Student: The target is a DUF982 domain-containing protein from Afipia.

Target sequence: MPWNSRFIKPIVPAKGRPIATLKDALDYISALPPSEQSAITQEIADAVEMAARGSGPLRPTEACMVRLVHGPIAIADEAPAEQPVTVRRGRPS

Starting nanobody, numbered sequentially along the chain: QVQLQESGGGLVQAGGSLRLSCAASGRISSLDLMGWFRKAPGKEREFVAAIFWLIGITYYADSVKGRFAFSRDNAKNTVYLQMNSLKPEDTAVYYCVARKKPRTFRFRADSIDYWGQGTQVTVSS

Modelled complex:
Amino acid sequence: MPWNSRFIKPIVPAKGRPIATLKDALDYISALPPSEQSAITQEIADAVEMAARGSGPLRPTEACMVRLVHGPIAIADEAPAEQPVTVRRGRPS
Amino acid sequence: QVQLQESGGGLVQAGGSLRLSCAASGRISSLDLMGWFRKAPGKEREFVAAIFWLIGITYYADSVKGRFAFSRDNAKNTVYLQMNSLKPEDTAVYYCVARKKPRTFRFRADSIDYWGQGTQVTVSS
């Protein structure tokens, strides 16, 4: 899958441009301030890269991006603890 | 730092099933991906399946989709690979693999930090 692979529907954040492609998704994650970066955002970025390289599923990755942009996914801010990174509405999907 | 121990390999007839297990120990909180690679005689190591630890997305090689299923037991720090409808071409040494959380991860390719010792799977005709 090339980086210009499109989501079914553009994801529209509160601020910034619509996220329509895998490249847009990685650009969005990369632009997040350090306080919003987490192990979850790093895994989503890796999932985006795997999809772009043809090694990962586009639709589950798109679902994670929707949850990141519109959901309360950035709840876990602890150091390298073993407890799960928590989102308010549960696991991304 | 992290030790991976595979088990569950063996000999099975084509069409049969096996379940591989991999127990992780050590600094497992530093991991963000666990999975399986395999090495068949005369072939390069190839990706089989993996899971991102936090977001839970599972990945499968095209050759195993629909036949293999990945699962995990967080209480035992163990992942499993259920292998159904086995074919002779699935014969290989199967390696449990894991990756550390990235320090710099932009546009990273798949990279593996830890490899288990491998378990032999042999599928006879």

Tutor: All the structures and binding outcomes we discuss are computed predictions, not measurements.

Student: What does the binder mutation P102E do?

Tutor: Pro102, in CDR3, rests against the target's Gln42. The predicted effect is negative, and the mutant has no reliable pose. A glutamate may be unwelcome near the target's Asp46. The starting design remains our template, the best design so far, on which each mutant is built.

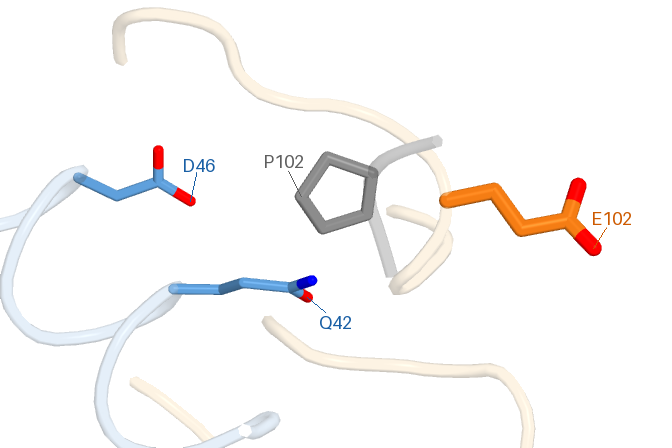
P102E laid onto the template's pose, with the old side chain gray, the new one orange, and target residues Gln42 and Asp46 blue. Throughout, dashed lines are the polar contacts of just the one model drawn; the discussion ignores those that don't recur across predictions.

Student: What about F52T, in CDR2?

Tutor: Phe52 lies against the target's Glu43, Asp46 and Ala47. Threonine has a negative predicted effect, and the binder cannot be placed with confidence. This side chain is probably too short to cover the same stretch of helix.

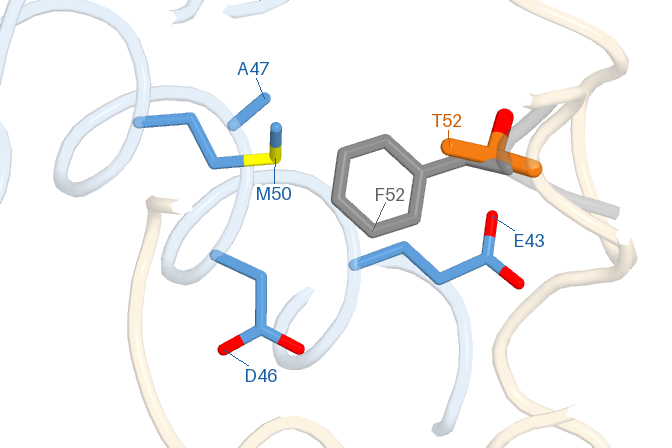
F52T on the template's pose, with target residues Glu43, Asp46, Ala47 and Met50.

Student: And R99I, in CDR3?

Tutor: Arg99 forms a salt bridge with the target's Asp46. The predicted effect is strongly negative. No dependable pose emerges, but isoleucine cannot pair with a carboxylate, so the lost positive charge is a likely cause.

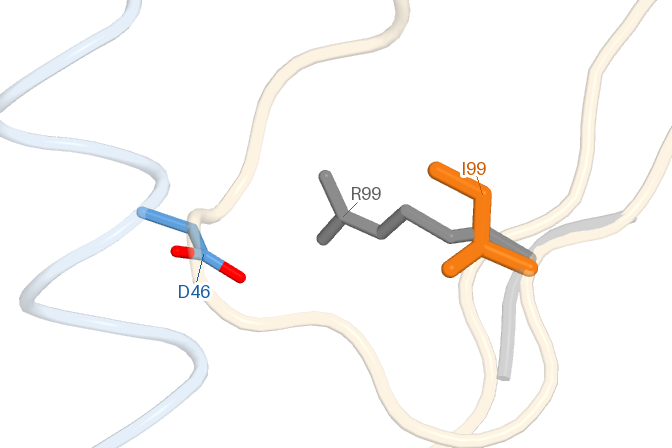
R99I on the template's pose, beside the target's Asp46.

Student: How does F105M fare?

Tutor: Phe105, in the same loop, leans on the target's Asp46. This mutant comes out negative in the prediction, with its placement uncertain. Flexible methionine may be a poor substitute for a broad, rigid ring.

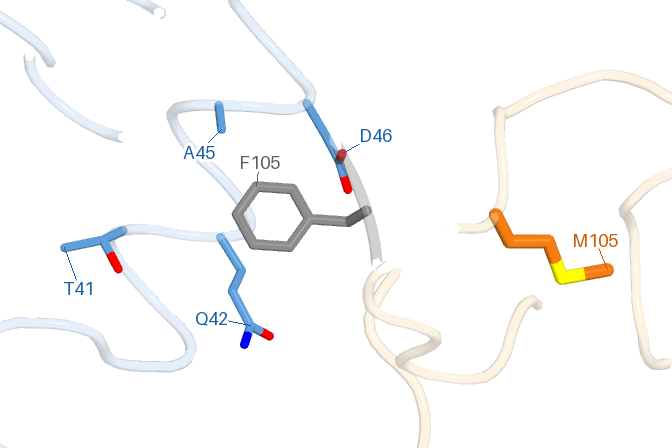
F105M on the template's pose, with target residues Thr41, Gln42, Ala45 and Asp46.

Student: What if F52N replaces the ring that meets the target's Glu43, Asp46 and Ala47?

Tutor: The predicted effect is negative, and large, with no trustworthy pose. Like threonine, asparagine presumably gives up the ring's surface without offering a charge in return.

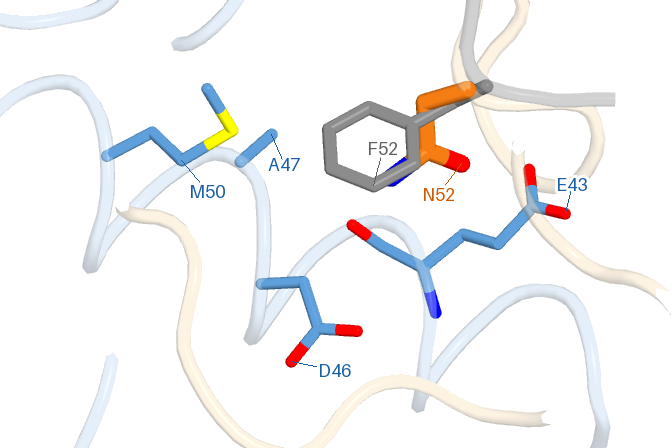
F52N on the template's pose, with target residues Glu43, Asp46, Ala47 and Met50.

Student: And F52R, replacing that same ring?

Tutor: Here the predicted effect is positive. Arg52 still lies against the target's Glu43 and Asp46, and although it loses Ala47, it adds a salt bridge to Asp46. The binder shifts, bringing its Ile57 against the target's Thr61. Arginine seems to supply what threonine and asparagine lack: reach, and a charge that complements this acidic helix. This mutant becomes the template.

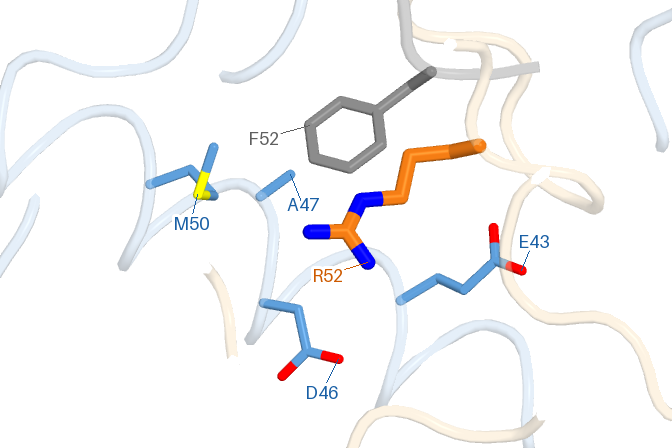
F52R with target residues Glu43, Asp46, Ala47 and Met50.

Student: What happens with L54T?

Tutor: Leu54, in CDR2, contacts the target's Ala39, Ile40 and Glu43, with a backbone hydrogen bond to Glu43. The mutation has a strongly negative predicted effect and leaves the pose unresolved. Smaller, more polar threonine probably suits the nonpolar part of that patch less well.

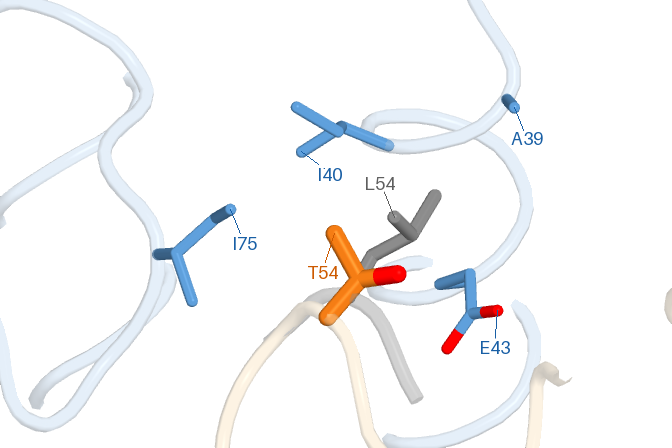
L54T with target residues Ala39, Ile40, Glu43 and Ile75.

Student: How about Y59M?

Tutor: Tyr59, also in CDR2, covers the target's Met50 and the loop residues Gly56 and Pro57. With methionine the prediction is sharply negative, and no convincing pose appears. A flat ring may fit against glycine and proline in a way that a flexible chain cannot, though tyrosine's hydroxyl is lost too.

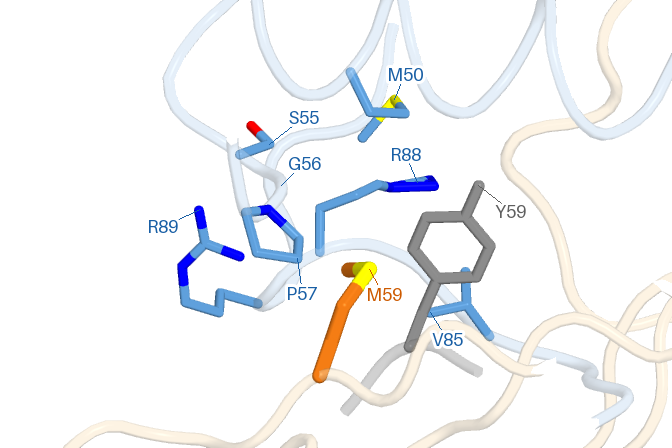
Y59M with target residues including Met50, Ser55, Gly56 and Pro57.

Student: What does D32S do, over in CDR1?

Tutor: Asp32 sits close to the target's Glu43, which carries the same charge. The effect is predicted to be positive. Ser32 only grazes Glu43, so the gain probably comes from relieving repulsion. As the pose adjusts, the binder's Arg52 trades packing against Glu43 for the target's Ala47, its Pro102 reaches Glu43, and its Phe105 leaves the target's Arg53. D32S joins F52R in the template.

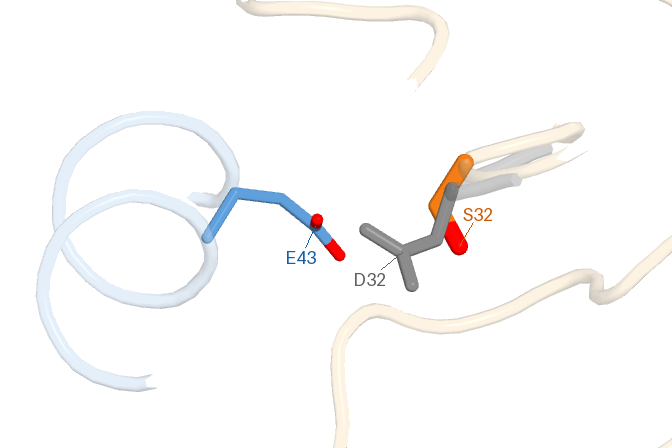
D32S beside the target's Glu43, with the earlier binder laid onto the new pose.

Student: Tyr59 still meets the target's Met50, Gly56 and Pro57. What comes of Y59P?

Tutor: A large negative predicted effect, without a reliable pose. Proline removes the aromatic side chain and constrains the backbone, and either change could be responsible.

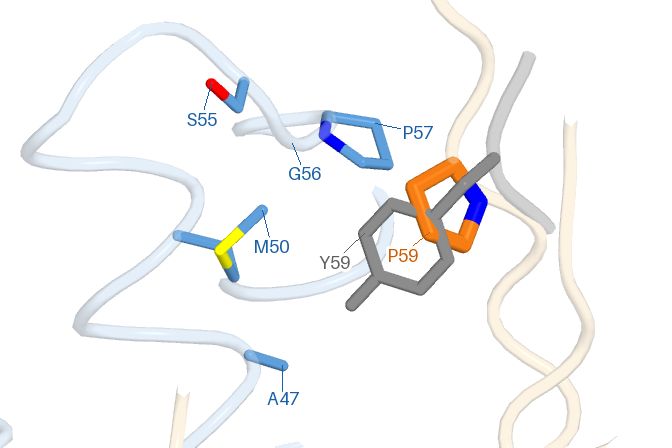
Y59P with target residues Ala47, Met50, Ser55, Gly56 and Pro57.

Student: And Y59F, at that same patch?

Tutor: Its predicted effect is also strongly negative, and the binder's position is again uncertain. So a ring alone is not enough. The hydroxyl appears to matter, although tyrosine's contacts show no hydrogen bond that would explain why.

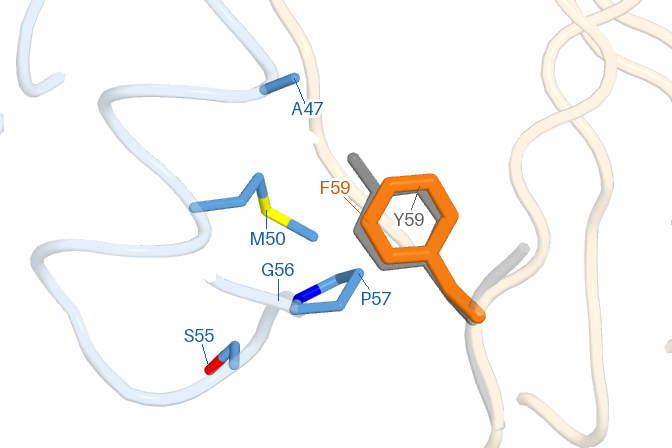
Y59F on the template's pose, with target residues Ala47, Met50, Ser55, Gly56 and Pro57.

Student: What about its neighbor, with T58I?

Tutor: Thr58 only brushes the target's Pro57. The predicted effect is positive. Ile58 makes just as little contact, and the binder's Leu54 loses the target's Ile40, so the contacts do not explain the gain. Isoleucine might steady the strand that carries the binder's Ile57 and Tyr59. The template now includes T58I.

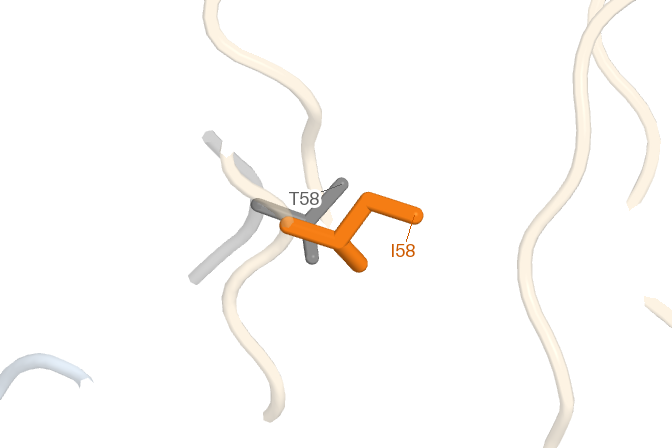
T58I, with no target residue near enough to be drawn.

Student: Ser32 hardly reaches the target's Glu43. How does S32Y compare?

Tutor: The predicted effect is about neutral. Tyr32 settles against the target's Ala39 and Glu43, and the binder's Phe105 gains the target's Met50. However, the binder's Pro102 loses the target's Ala39, Gln42 and Glu43. The gains and losses may cancel, and the template keeps serine.

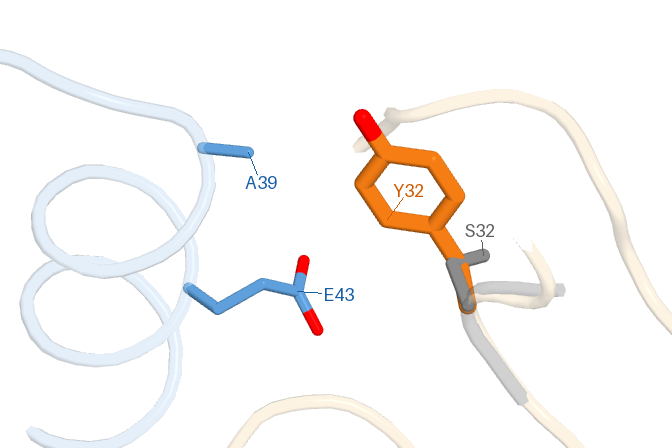
S32Y with target residues Ala39 and Glu43, the earlier binder laid onto the new pose.

Student: What does I55F bring?

Tutor: Ile55, in CDR2, nestles against the target's Glu43, Ile44 and Cys64. The prediction is strongly negative. Phe55 keeps those partners and adds the target's Ile40, but elsewhere the binder's Leu54 and Pro102 lose the target's Ala39 and Gln42, respectively. The salt bridge from the binder's Arg106 to the target's Glu49 also goes. The bulkier ring may fit locally at the expense of the wider interface.

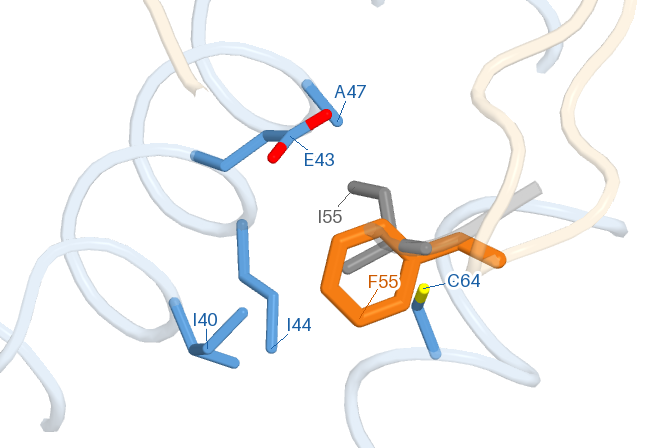
I55F with target residues Ile40, Glu43, Ile44, Ala47 and Cys64.

Student: And changing that arginine, with R106I?

Tutor: Arg106, in CDR3, forms salt bridges with the target's Asp46 and Glu49, and lies along Met50 and the like-charged Arg53. Replacing it has a negative predicted effect. Ile106 retains only Met50, and the pose moves. The binder's Leu54 and Phe105 gain some packing, but its Arg99 loses a salt bridge to the target's Glu43, and Phe105 loses a backbone hydrogen bond to Asp46. Packing apparently cannot make up for these polar links.

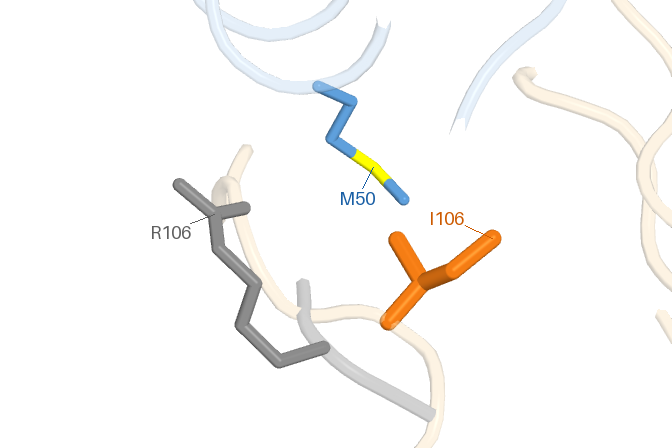
R106I beside the target's Met50, with the earlier binder laid onto the new pose.

Student: How does L54F turn out?

Tutor: In this template, Leu54 rests on the target's Ala39. The predicted effect is negative. Phe54 meets the target's Ile40 instead, and the binder shifts, bringing its Phe105 onto the target's Met50. Taken with L54T, this suggests a preference for a nonpolar side chain of leucine's size and shape.

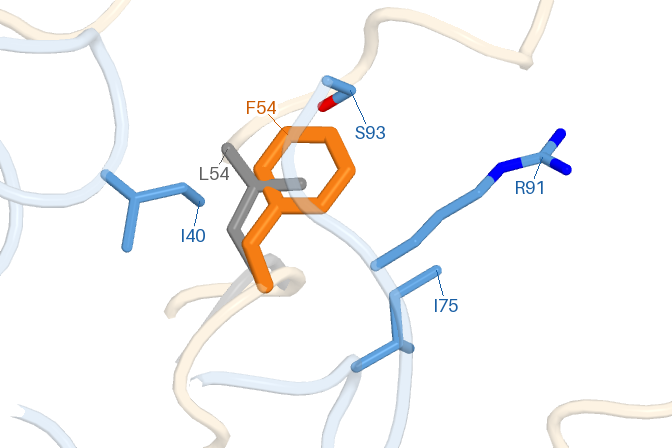
L54F with target residues including Ile40 and Ile75, the earlier binder laid onto the new pose.

Student: What about I57L?

Tutor: Ile57, in CDR2, touches the target's Pro57, Pro60 and Cys64. Leucine's predicted effect is strongly negative. It keeps Pro60 and Cys64 but loses Pro57. The pose changes and, despite some new packing, salt bridges disappear between the binder's Arg52 and the target's Asp46, and between the binder's Arg99 and the target's Glu43. Moving a branch in the side chain may be enough to misalign distant charge pairs.

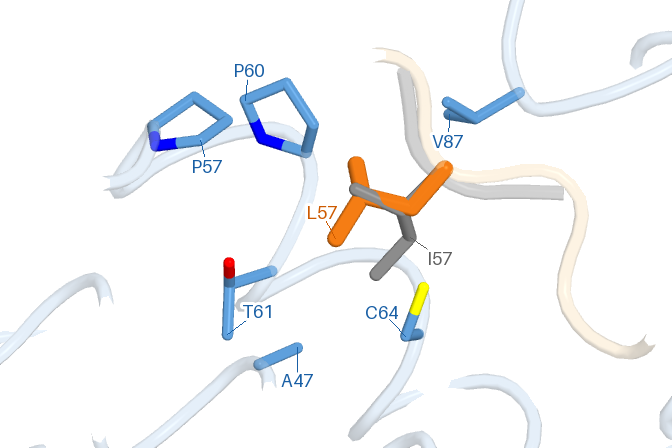
I57L with target residues including Pro57, Pro60 and Cys64, the earlier binder laid onto the new pose.

Student: Arg106 reaches the target's Asp46, Glu49, Met50 and Arg53. What happens with R106K?

Tutor: The effect is negative in the prediction. Lys106 holds no lasting contact with the target, and the binder moves, its Leu54 regaining the target's Ile40. Since isoleucine also falls short, the position probably needs arginine's flat, hydrogen-bonding guanidinium group, beyond charge or packing alone.

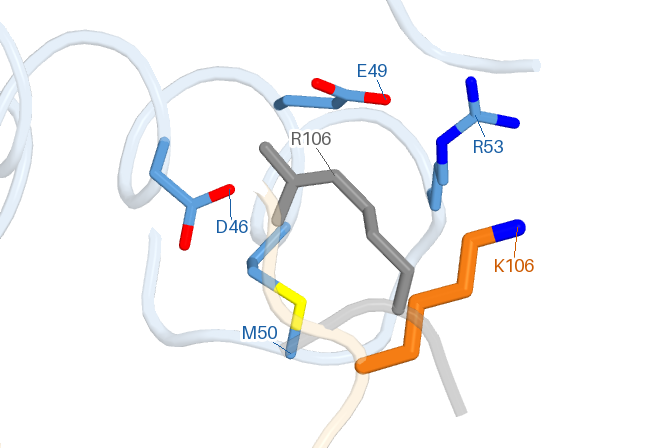
R106K with target residues Asp46, Glu49, Met50 and Arg53.

Student: And S32D, where serine just skims the target's Glu43?

Tutor: The predicted effect is strongly negative. Asp32 presses its charge against Glu43, and the pose shifts. The binder's Leu54 recovers contacts, but its Arg52 and Arg99 both lose their salt bridges to Glu43. With serine and tyrosine faring about equally, charge looks more important here than size.

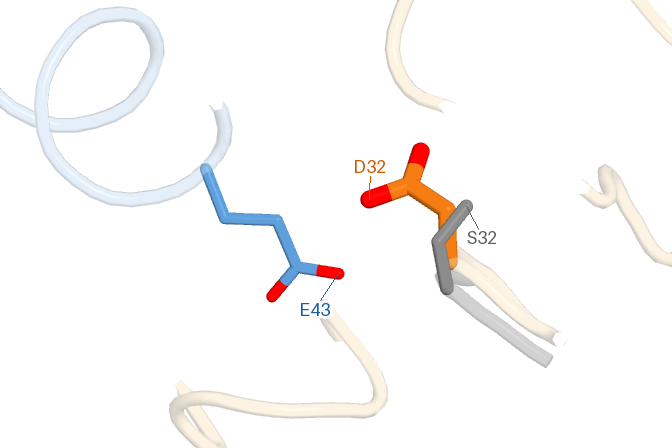
S32D beside the target's Glu43, with the earlier binder laid onto the new pose.

Student: Which design is best overall?

Tutor: The template carrying D32S, F52R and T58I. Their combined predicted effect is strongly positive relative to the start, and the interface is modelled with confidence.

Its sequence is: QVQLQESGGGLVQAGGSLRLSCAASGRISSLSLMGWFRKAPGKEREFVAAIRWLIGIIYYADSVKGRFAFSRDNAKNTVYLQMNSLKPEDTAVYYCVARKKPRTFRFRADSIDYWGQGTQVTVSS

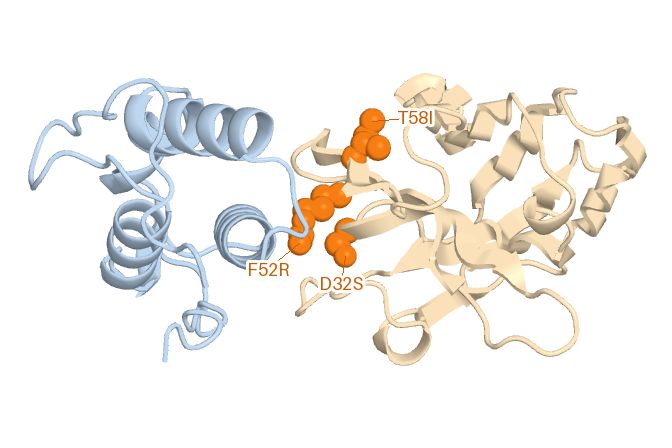
The whole final complex, with the target pale blue, the binder pale orange, and the side chains changed by D32S, F52R and T58I as orange spheres.

Student: So what does this target want from a binder?

Tutor: The predictions favor arginines at binder positions 52, 99 and 106, facing the acidic helix that bears the target's Glu43, Asp46 and Glu49, with an uncharged residue nearby at binder position 32.

They also favor closely fitted side chains in CDR2: Leu54 on the target's Ala39, Ile55 on its Ile44 and Cys64, Ile57 on its Pro57 and Pro60, and Tyr59, hydroxyl included, on its Met50, Gly56 and Pro57. Isoleucine is preferred to threonine at binder position 58, for unclear reasons, and CDR3's Pro102 and Phe105 are worth keeping.

On the binder, the predictions argue against acidic residues at 32 or 102, short polar ones at 52 or 54, and bulky rings at 54 or 55. Even conservative mutations such as I57L, Y59F and R106K are expected to weaken binding.